# Fitting a nanobody to a helix-turn-helix protein

Let's begin with the surface our nanobody covers: a helical stretch and the loops that follow it, offering hydrophobic side chains, exposed backbone and a few charges. The target is a helix-turn-helix domain-containing protein.

Target sequence: MTAITNVGDFVVALPPRDIWLTDEQAATFLSYSLVHFKSHVICLGDFPAPRYIMANSKGRRWNLESISKWLRNRPETTKKVVGRPRKI

Starting nanobody: QLQLQESGPGLVKPSETLSLTCTVSGGSVSSRYDWWGWIRQPPGKGLEWIGHIFYNGKANYNPSLENRVTISVDTSKNQFSLKLSSVTAADTAVYYCARDSFDEYTLEDEFYRGQGTLVTVSS

Computed backbone of the complex, before any changes:
């Protein structure tokens, strides 16, 4: 595993459990608009809890591993957000 | 004009439950864009997020407190509340209720905090 470059373009590979996303990054990762993410997705009962580095939504961070697991475990129950029925 | 007013006892004995209520006026706790939260500031320290609730009942809590904290919303009274069980002196702080709002047109978050209420945990 090689993840070291020079200082100006230093890249570090982190495991998903150590990657914390902003609202914008999490929405992008899940392929949702920011509006849909903030107004609908994060209020779903099974959506993972965030961590706060500040006492407001600007300090809100989402664990990449947690939201990835959430995504993997959903397809069987939520047909209305997957688009058209598979009848072809 | 939104107003958030904290109410509850200012003195709580160790091992008891701290209970606060936030009364909202000039807005509705049933808003689809708002999270209703509690934060606190221990003397001489920074602000600590306690948790928040959406009107459908979904709540998220600071992991360091989640075993002791419950936030609830009462839409009929336009109020939300905090219960923090098994308090110790470390729970002495100024407690604030807050609205964390998202404006879908400007794509900006707006944060509004009440005046705060000091809660002292003491024998």
């Amino acid at each position: 595993m090689t993840a070291i470059t020079n200082v100006g373009d230093f890249v570090v590979a982190l495991p998903p459990r150590d990657i914390w996303l902003t609202d914008e990054q999490a929405a992008t990762f899940l392929s949702y608009s920011l509006v849909h993410f903030k107004s609908h997705v994060i209020c779903l009962g099974d959506f993972p809890a965030p961590r706060y580095i500040m006492a407001n939504s600007k300090g809100r961070r989402w664990n990449l591993e947690s939201i990835s697991k959430w995504l993997r475990n959903r397809p069987e129950t939520t047909k209305k957000v997957v688009g058209r029925p598979r009848k072809i | 004009q939104l107003q958030l007013q904290e109410s509850g006892p200012g003195l709580v004995k160790p091992s008891e439950t701290l209970s606060l209520t936030c009364t909202v006026s000039g807005g509705s706790v049933s808003s689809r864009y708002d999270w209703w939260g509690w934060i606190r500031q221990p003397p001489g320290k920074g602000l600590e997020w306690i948790g928040h609730i959406f009107y459908n009942g979904k709540a998220n809590y600071n992991p360091s407190l989640e075993n002791r904290v419950t936030i609830s919303v009462d839409t009929s009274k336009n109020q939300f509340s905090l219960k923090l069980s098994s308090v110790t002196a470390a729970d002495t702080a100024v407690y604030y209720c807050a609205r964390d709002s998202f404006d879908e047109y400007t794509l900006e978050d707006e944060f509004y905090r009440g005046q705060g209420t000091l809660v002292t945990v003491s024998s």

Numbering runs sequentially along each chain, rather than by an antibody scheme. The binder's CDR1 lies against target S39, I42 and C43. CDR2 follows the target from C43 to Y52, the framework covers target Y52 and A55, and CDR3 reaches target V35, K38 and the loop around S57.

Every structure here is a model, and every effect on binding is computed rather than measured. Each step makes substitutions in the best design so far, which we call the reference.

## F to L at position 54, F to W at position 102

Scoring this pair suggests much poorer binding. In the reference, binder F54 in CDR2 rests on target C43, and binder F102 in CDR3 lies against target V35 and K38. The variant has no reliable pose, so we cannot tell whether the lost ring or the enlarged one matters more.

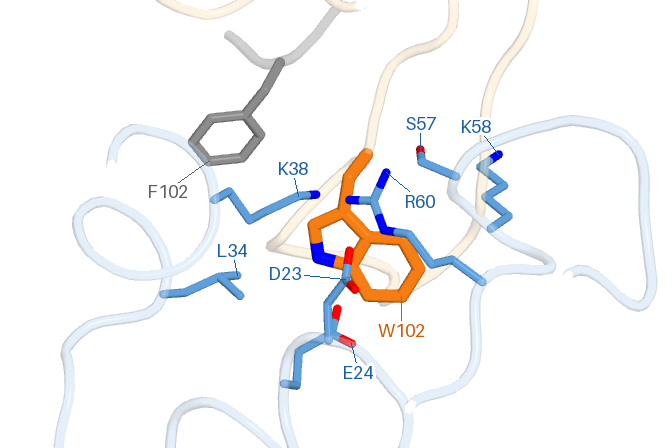
F to W at position 102, overlaid on the reference pose near target L34 and K38, with the old side chain gray, the new one orange and target residues blue. Throughout, dashed lines are the polar contacts of just the one model drawn; the text follows the consensus of the predictions, so the two can differ.

## D to L at position 100, D to S at position 103

Predicted binding deteriorates versus the reference. In CDR3, binder D100 hydrogen-bonds to the side chain and backbone of target S57, while binder D103 has no steady partner. Leucine's side chain cannot make those bonds, a plausible cost, although the new arrangement is uncertain.

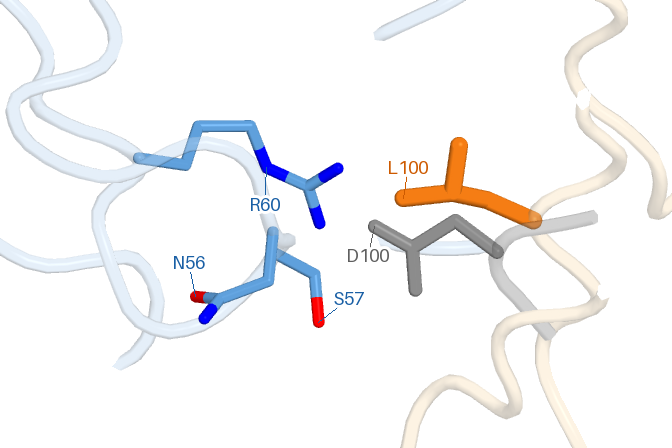
D to L at position 100, with target N56, S57 and R60.

## D to A at position 100, E to I at position 104

What this variant does to modelled binding is reduce it sharply. Alanine removes the carboxylate that bonds to target S57, and isoleucine replaces a CDR3 glutamate that only grazes target V35. With no dependable pose, we cannot divide the blame.

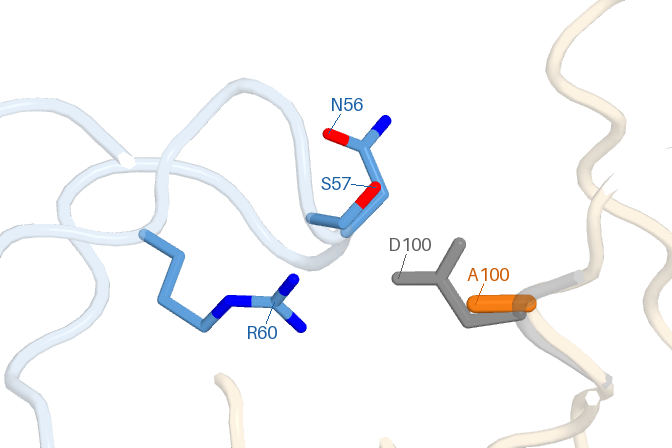
D to A at position 100, overlaid on the reference pose beside target N56, S57 and R60.

## F to R at position 54, D to F at position 109

This variant's affinity is estimated to be far lower than the reference's, and its placement is unresolved. Arginine brings charge where binder F54 meets target C43. Phenylalanine removes the CDR3 acid that forms a salt bridge with target K38 and a hydrogen bond with target S57. Any relief of repulsion from nearby target D23 appears insufficient.

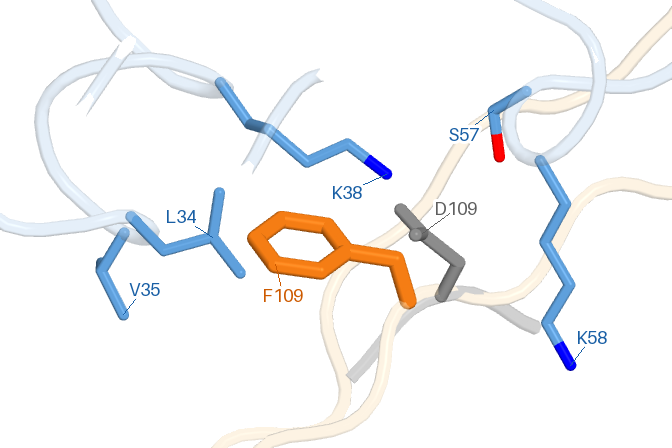
D to F at position 109, with target V35, K38 and S57.

## H to K at position 52

The predicted consequence for complex formation is a large loss. Binder H52, in CDR2, both presses against target Y52 and hydrogen-bonds to it. No convincing pose emerges with lysine, but this lone substitution suggests that a flexible, charged chain is a poor stand-in for the compact polar ring.

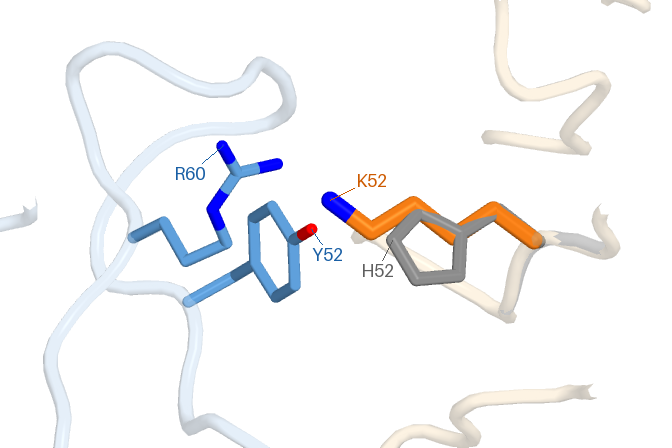
H to K at position 52, overlaid on the reference pose near target Y52 and R60.

## F to T at position 102

This substitution yields a binder expected to grip the target far less firmly. Binder F102 covers target V35 and K38, and threonine is probably too short to span them. That is an inference from the old contacts, since the variant cannot be placed with confidence.

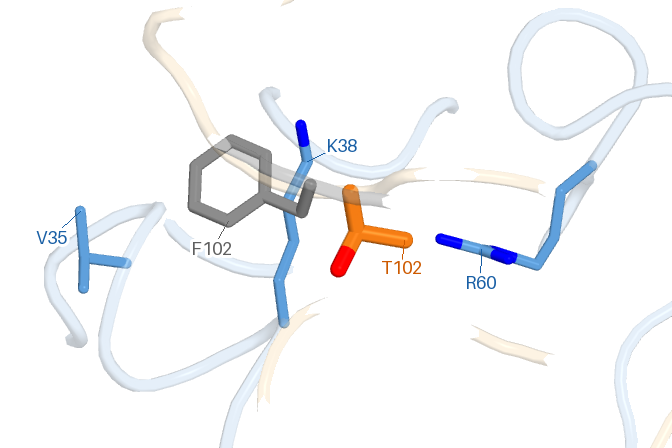
F to T at position 102, with target V35, K38 and R60.

## K to W at position 58, N to Y at position 60, F to Q at position 102

Scoring these three suggests much poorer binding, with no settled pose. In CDR2, binder K58 donates hydrogen bonds to the backbone of target L44 and F47, and binder N60 sits against target A49 and P50. Bulky rings may disturb that fit, while glutamine gives up the aromatic contact with target V35 and K38.

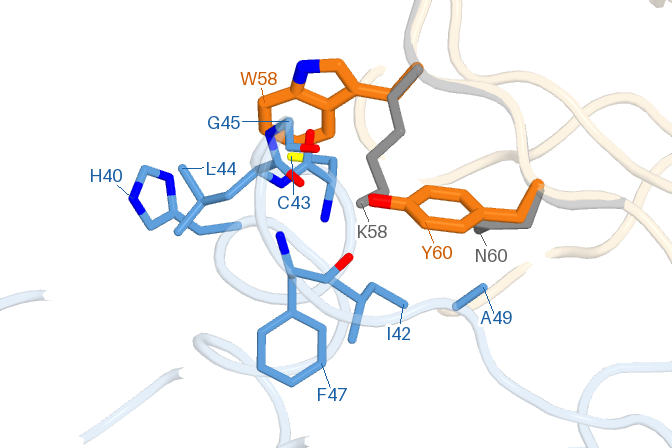
K to W at position 58 and N to Y at position 60, overlaid on the reference pose near target L44, F47 and A49.

## D to I at position 100, L to D at position 107, D to S at position 109

Computed binding deteriorates steeply. CDR3 loses both acids that bond to target S57, and with binder D109 goes the salt bridge to target K38. The new aspartate, at a position that merely brushes target V35, apparently cannot compensate. The resulting geometry is uncertain.

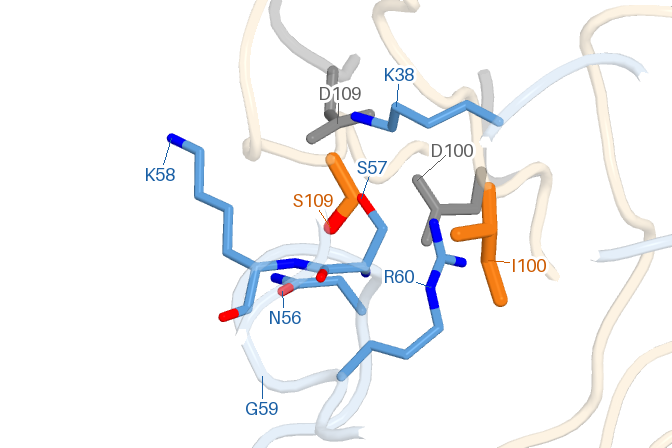
D to I at position 100 and D to S at position 109, overlaid on the reference pose near target K38, S57 and R60.

## D to N at position 103

What this substitution does to predicted binding is improve it, and the variant becomes the reference. Neither side chain at this CDR3 position steadily touches the target, so direct contacts do not explain the gain. Over in CDR1, binder R32 now leans on target S39 and H40. Perhaps removing a charge shifts how the loops settle.

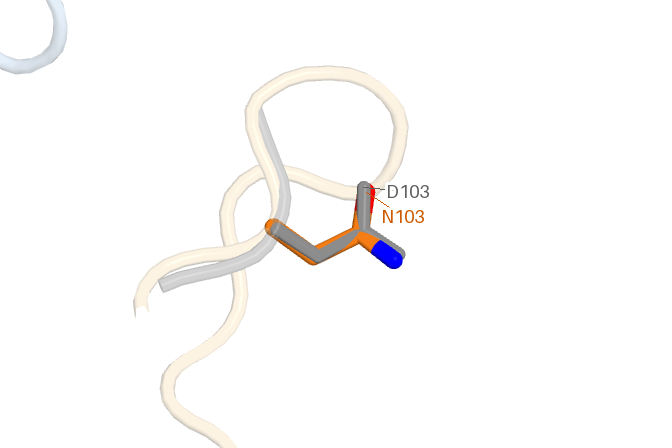
D to N at position 103, with no target residue close enough to draw.

## R to D at position 32, K to Y at position 58, F to S at position 111

Affinity is estimated to be far lower than that of the new reference. Binder R32 hydrogen-bonds to the backbone of target S39, binder K58 to that of target I42, L44 and F47, and binder F111 in CDR3 touches target N56. All three sites change chemistry together, and no trustworthy pose separates their effects.

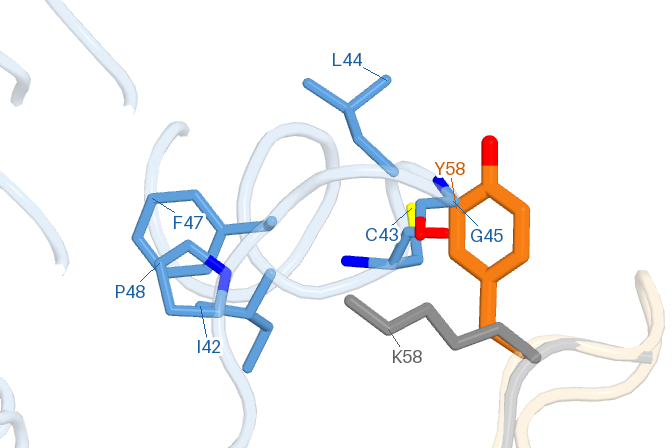
K to Y at position 58, overlaid on the reference pose beside target I42, L44 and F47.

## R to D at position 32, F to M at position 54

The computed consequence for the complex is a large loss. Aspartate shortens the side chain facing target S39 and H40 and reverses its charge, while methionine replaces the rigid ring on target C43 with a flexible chain. Either could hurt, and the new contacts are unresolved.

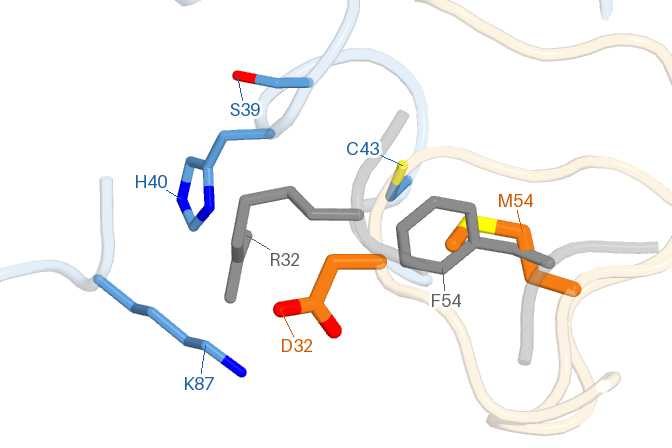
R to D at position 32 and F to M at position 54, with target S39, H40 and C43.

## S to N at position 31, D to E at position 100

This pair yields a binder predicted to grip more firmly, and both substitutions carry forward. Binder position 31, in CDR1, has no steady contact before or after. Binder E100 trades the aspartate's bonds to target S57 for a salt bridge with target R60, plus packing and a hydrogen bond with target Y52. Binder F111 also regains contact with target A55. Glutamate's extra reach is an attractive explanation, though this step does not isolate it.

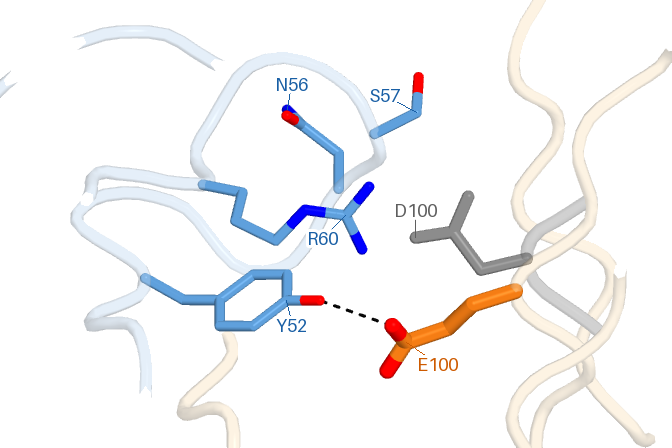
D to E at position 100, with target Y52, S57 and R60.

## Y to N at position 33, E to M at position 100

Scoring this variant suggests much poorer binding. Methionine has roughly glutamate's length but cannot form its salt bridge with target R60, and asparagine removes the CDR1 ring resting on target S39. Lost charge may be the cause, but we have no reliable pose to check.

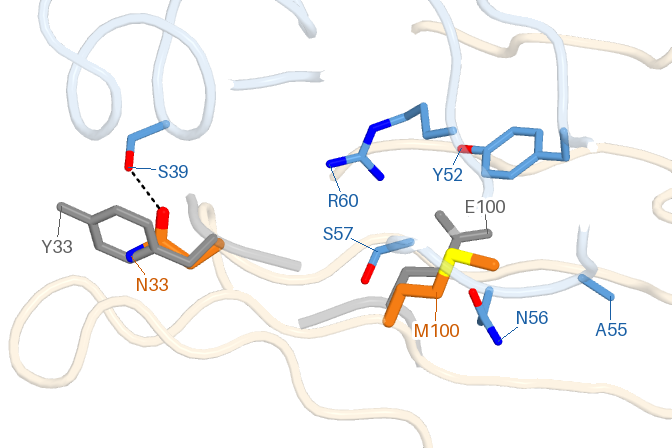
E to M at position 100 and Y to N at position 33, with target S39, Y52 and R60.

## N to L at position 56, F to Y at position 102

Modelled binding deteriorates versus the reference. Binder Y102 keeps the contacts with target V35 and K38. In CDR2, however, leucine loses the hydrogen bond from binder N56 to the backbone of target C43, and elsewhere binder R32 slips off target H40. The missing bond is a reasonable suspect, though tyrosine's hydroxyl may also contribute.

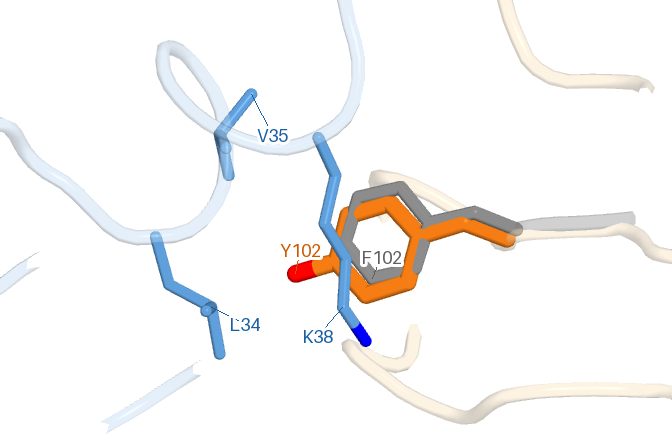
F to Y at position 102, with target L34, V35 and K38.

## R to F at position 32, F to W at position 54

What this pair does to predicted binding is reduce it greatly. Phenylalanine cannot supply arginine's hydrogen bond to the backbone of target S39, and tryptophan may be too bulky beside target C43. Both ideas stay tentative because the variant finds no clear placement.

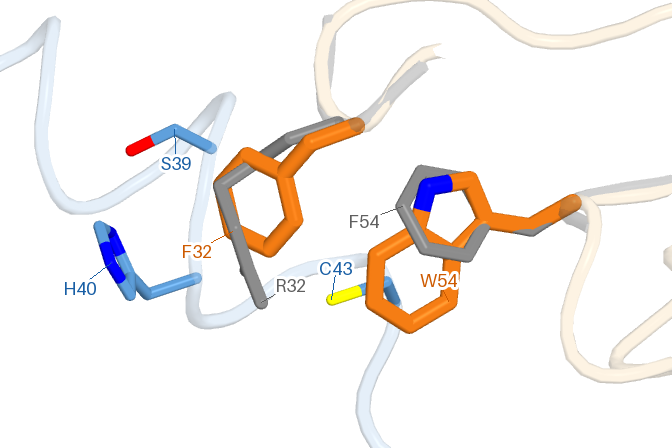
R to F at position 32 and F to W at position 54, overlaid on the reference pose near target S39, H40 and C43.

## R to K at position 32, Y to K at position 33, W to S at position 35

This variant's affinity is estimated to be higher than the reference's, so all three substitutions are kept. The old CDR1 residues touch target S39, H40, I42 and C43, yet none of their replacements holds a steady contact.

Elsewhere, binder L47 in the framework picks up target A55, binder F54 reaches target I42, and binder E100 meets target N56. That glutamate gives up its hydrogen bond to target Y52 and its salt bridge to target R60, and binder K58 loses its bond to the backbone of target I42. A less bulky CDR1 may let the binder sit differently, but the contacts alone do not explain the gain or single out a substitution.

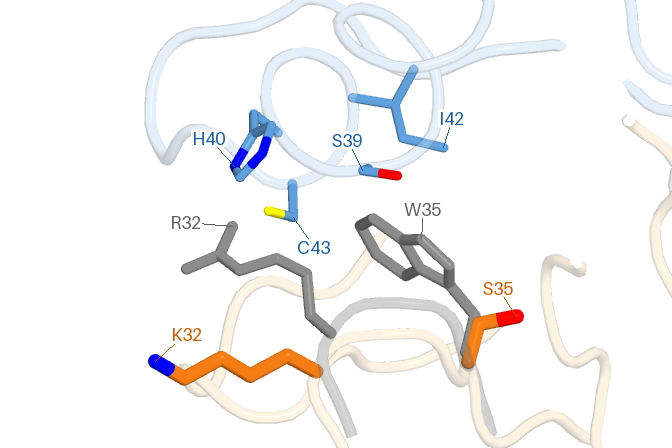
R to K at position 32 and W to S at position 35, with target S39, H40, I42 and C43.

## N to Y at position 60

The predicted consequence for complex formation is a large loss. Locally, tyrosine looks productive: it keeps target A49 and P50, adds target I42 and W62, and hydrogen-bonds to the I42 backbone. Binder K58 also gains a bond to the backbone of target G45.

But binder L47 leaves target A55, and binder D109 loses its packing against target S57 and a salt bridge it makes with target R60 in the reference. Accommodating the ring seems to pull other parts of the interface away.

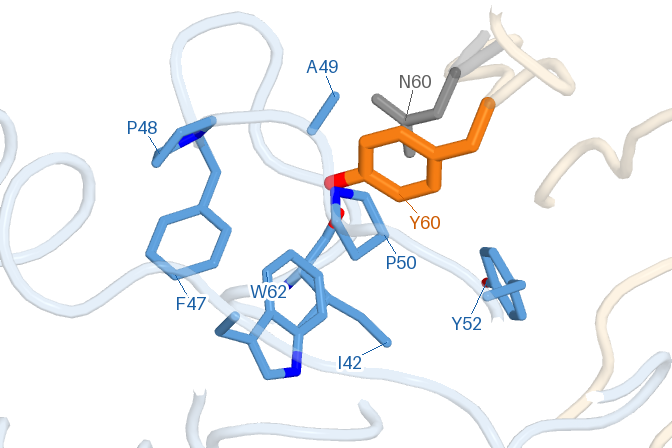
N to Y at position 60, with target I42, A49, P50 and W62.

## N to L at position 60, L to D at position 107

This pair yields a binder expected to grip far less firmly, with no well-defined pose. Leucine replaces a small polar amide beside target A49 and P50, while aspartate adds charge where binder L107 skims target L34, V35 and K38. Either change could be responsible.

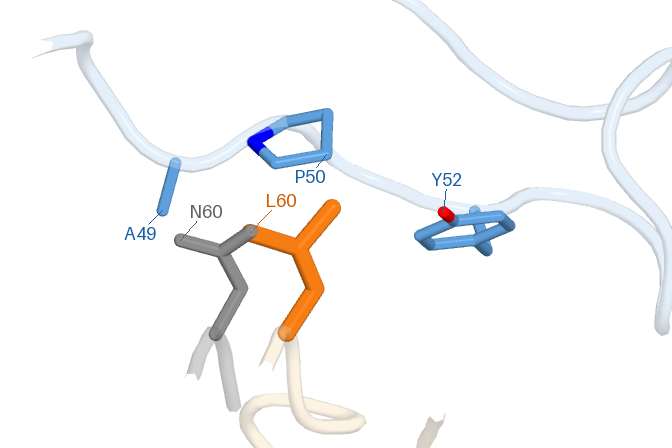
N to L at position 60, with target A49, P50 and Y52.

## The resulting design

The best design overall carries S to N at position 31, R to K at position 32, Y to K at position 33, W to S at position 35, D to E at position 100 and D to N at position 103. It is predicted to bind far better than the starting nanobody, and its interface is modelled with confidence.

Final sequence: QLQLQESGPGLVKPSETLSLTCTVSGGSVSNKKDSWGWIRQPPGKGLEWIGHIFYNGKANYNPSLENRVTISVDTSKNQFSLKLSSVTAADTAVYYCARESFNEYTLEDEFYRGQGTLVTVSS

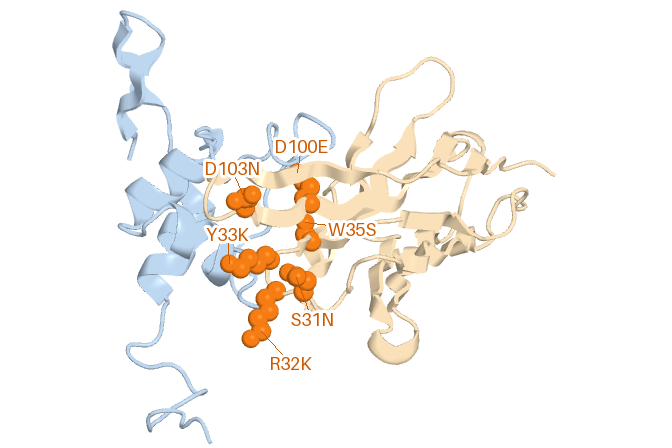
The whole final complex, with the target pale blue, the binder pale orange and side chains that differ from the start as orange spheres.

## What this target wants from a binder

The clearest lessons come from single substitutions. The predictions favor binder H52 over lysine against target Y52, binder F102 over threonine across target V35 and K38, and compact binder N60 over tyrosine beside target A49 and P50. They also prefer neutral asparagine to aspartate at binder position 103, despite its lack of steady contact.

Combined substitutions give softer evidence. In CDR3, the predictions favor acids: binder E100 bonding to target S57, and binder D109 pairing with target K38 and R60. In CDR2, they favor the phenyl ring of binder F54 on target I42 and C43, with hydrogen-bond donors at binder N56 and K58 facing the backbone of target C43, L44 and F47. The binder's hydrophobic framework residues I39, L47 and W49 cover target A55, although no step tests them.

What the predictions discourage is swapping those acids and donors for hydrophobic side chains, shrinking binder position 102 to threonine, or adding a ring at binder position 60. They leave room in CDR1 for polar residues that make no steady contact, and they favor a binder that keeps CDR2, CDR3 and the framework seated together over one that adds contacts at a single spot.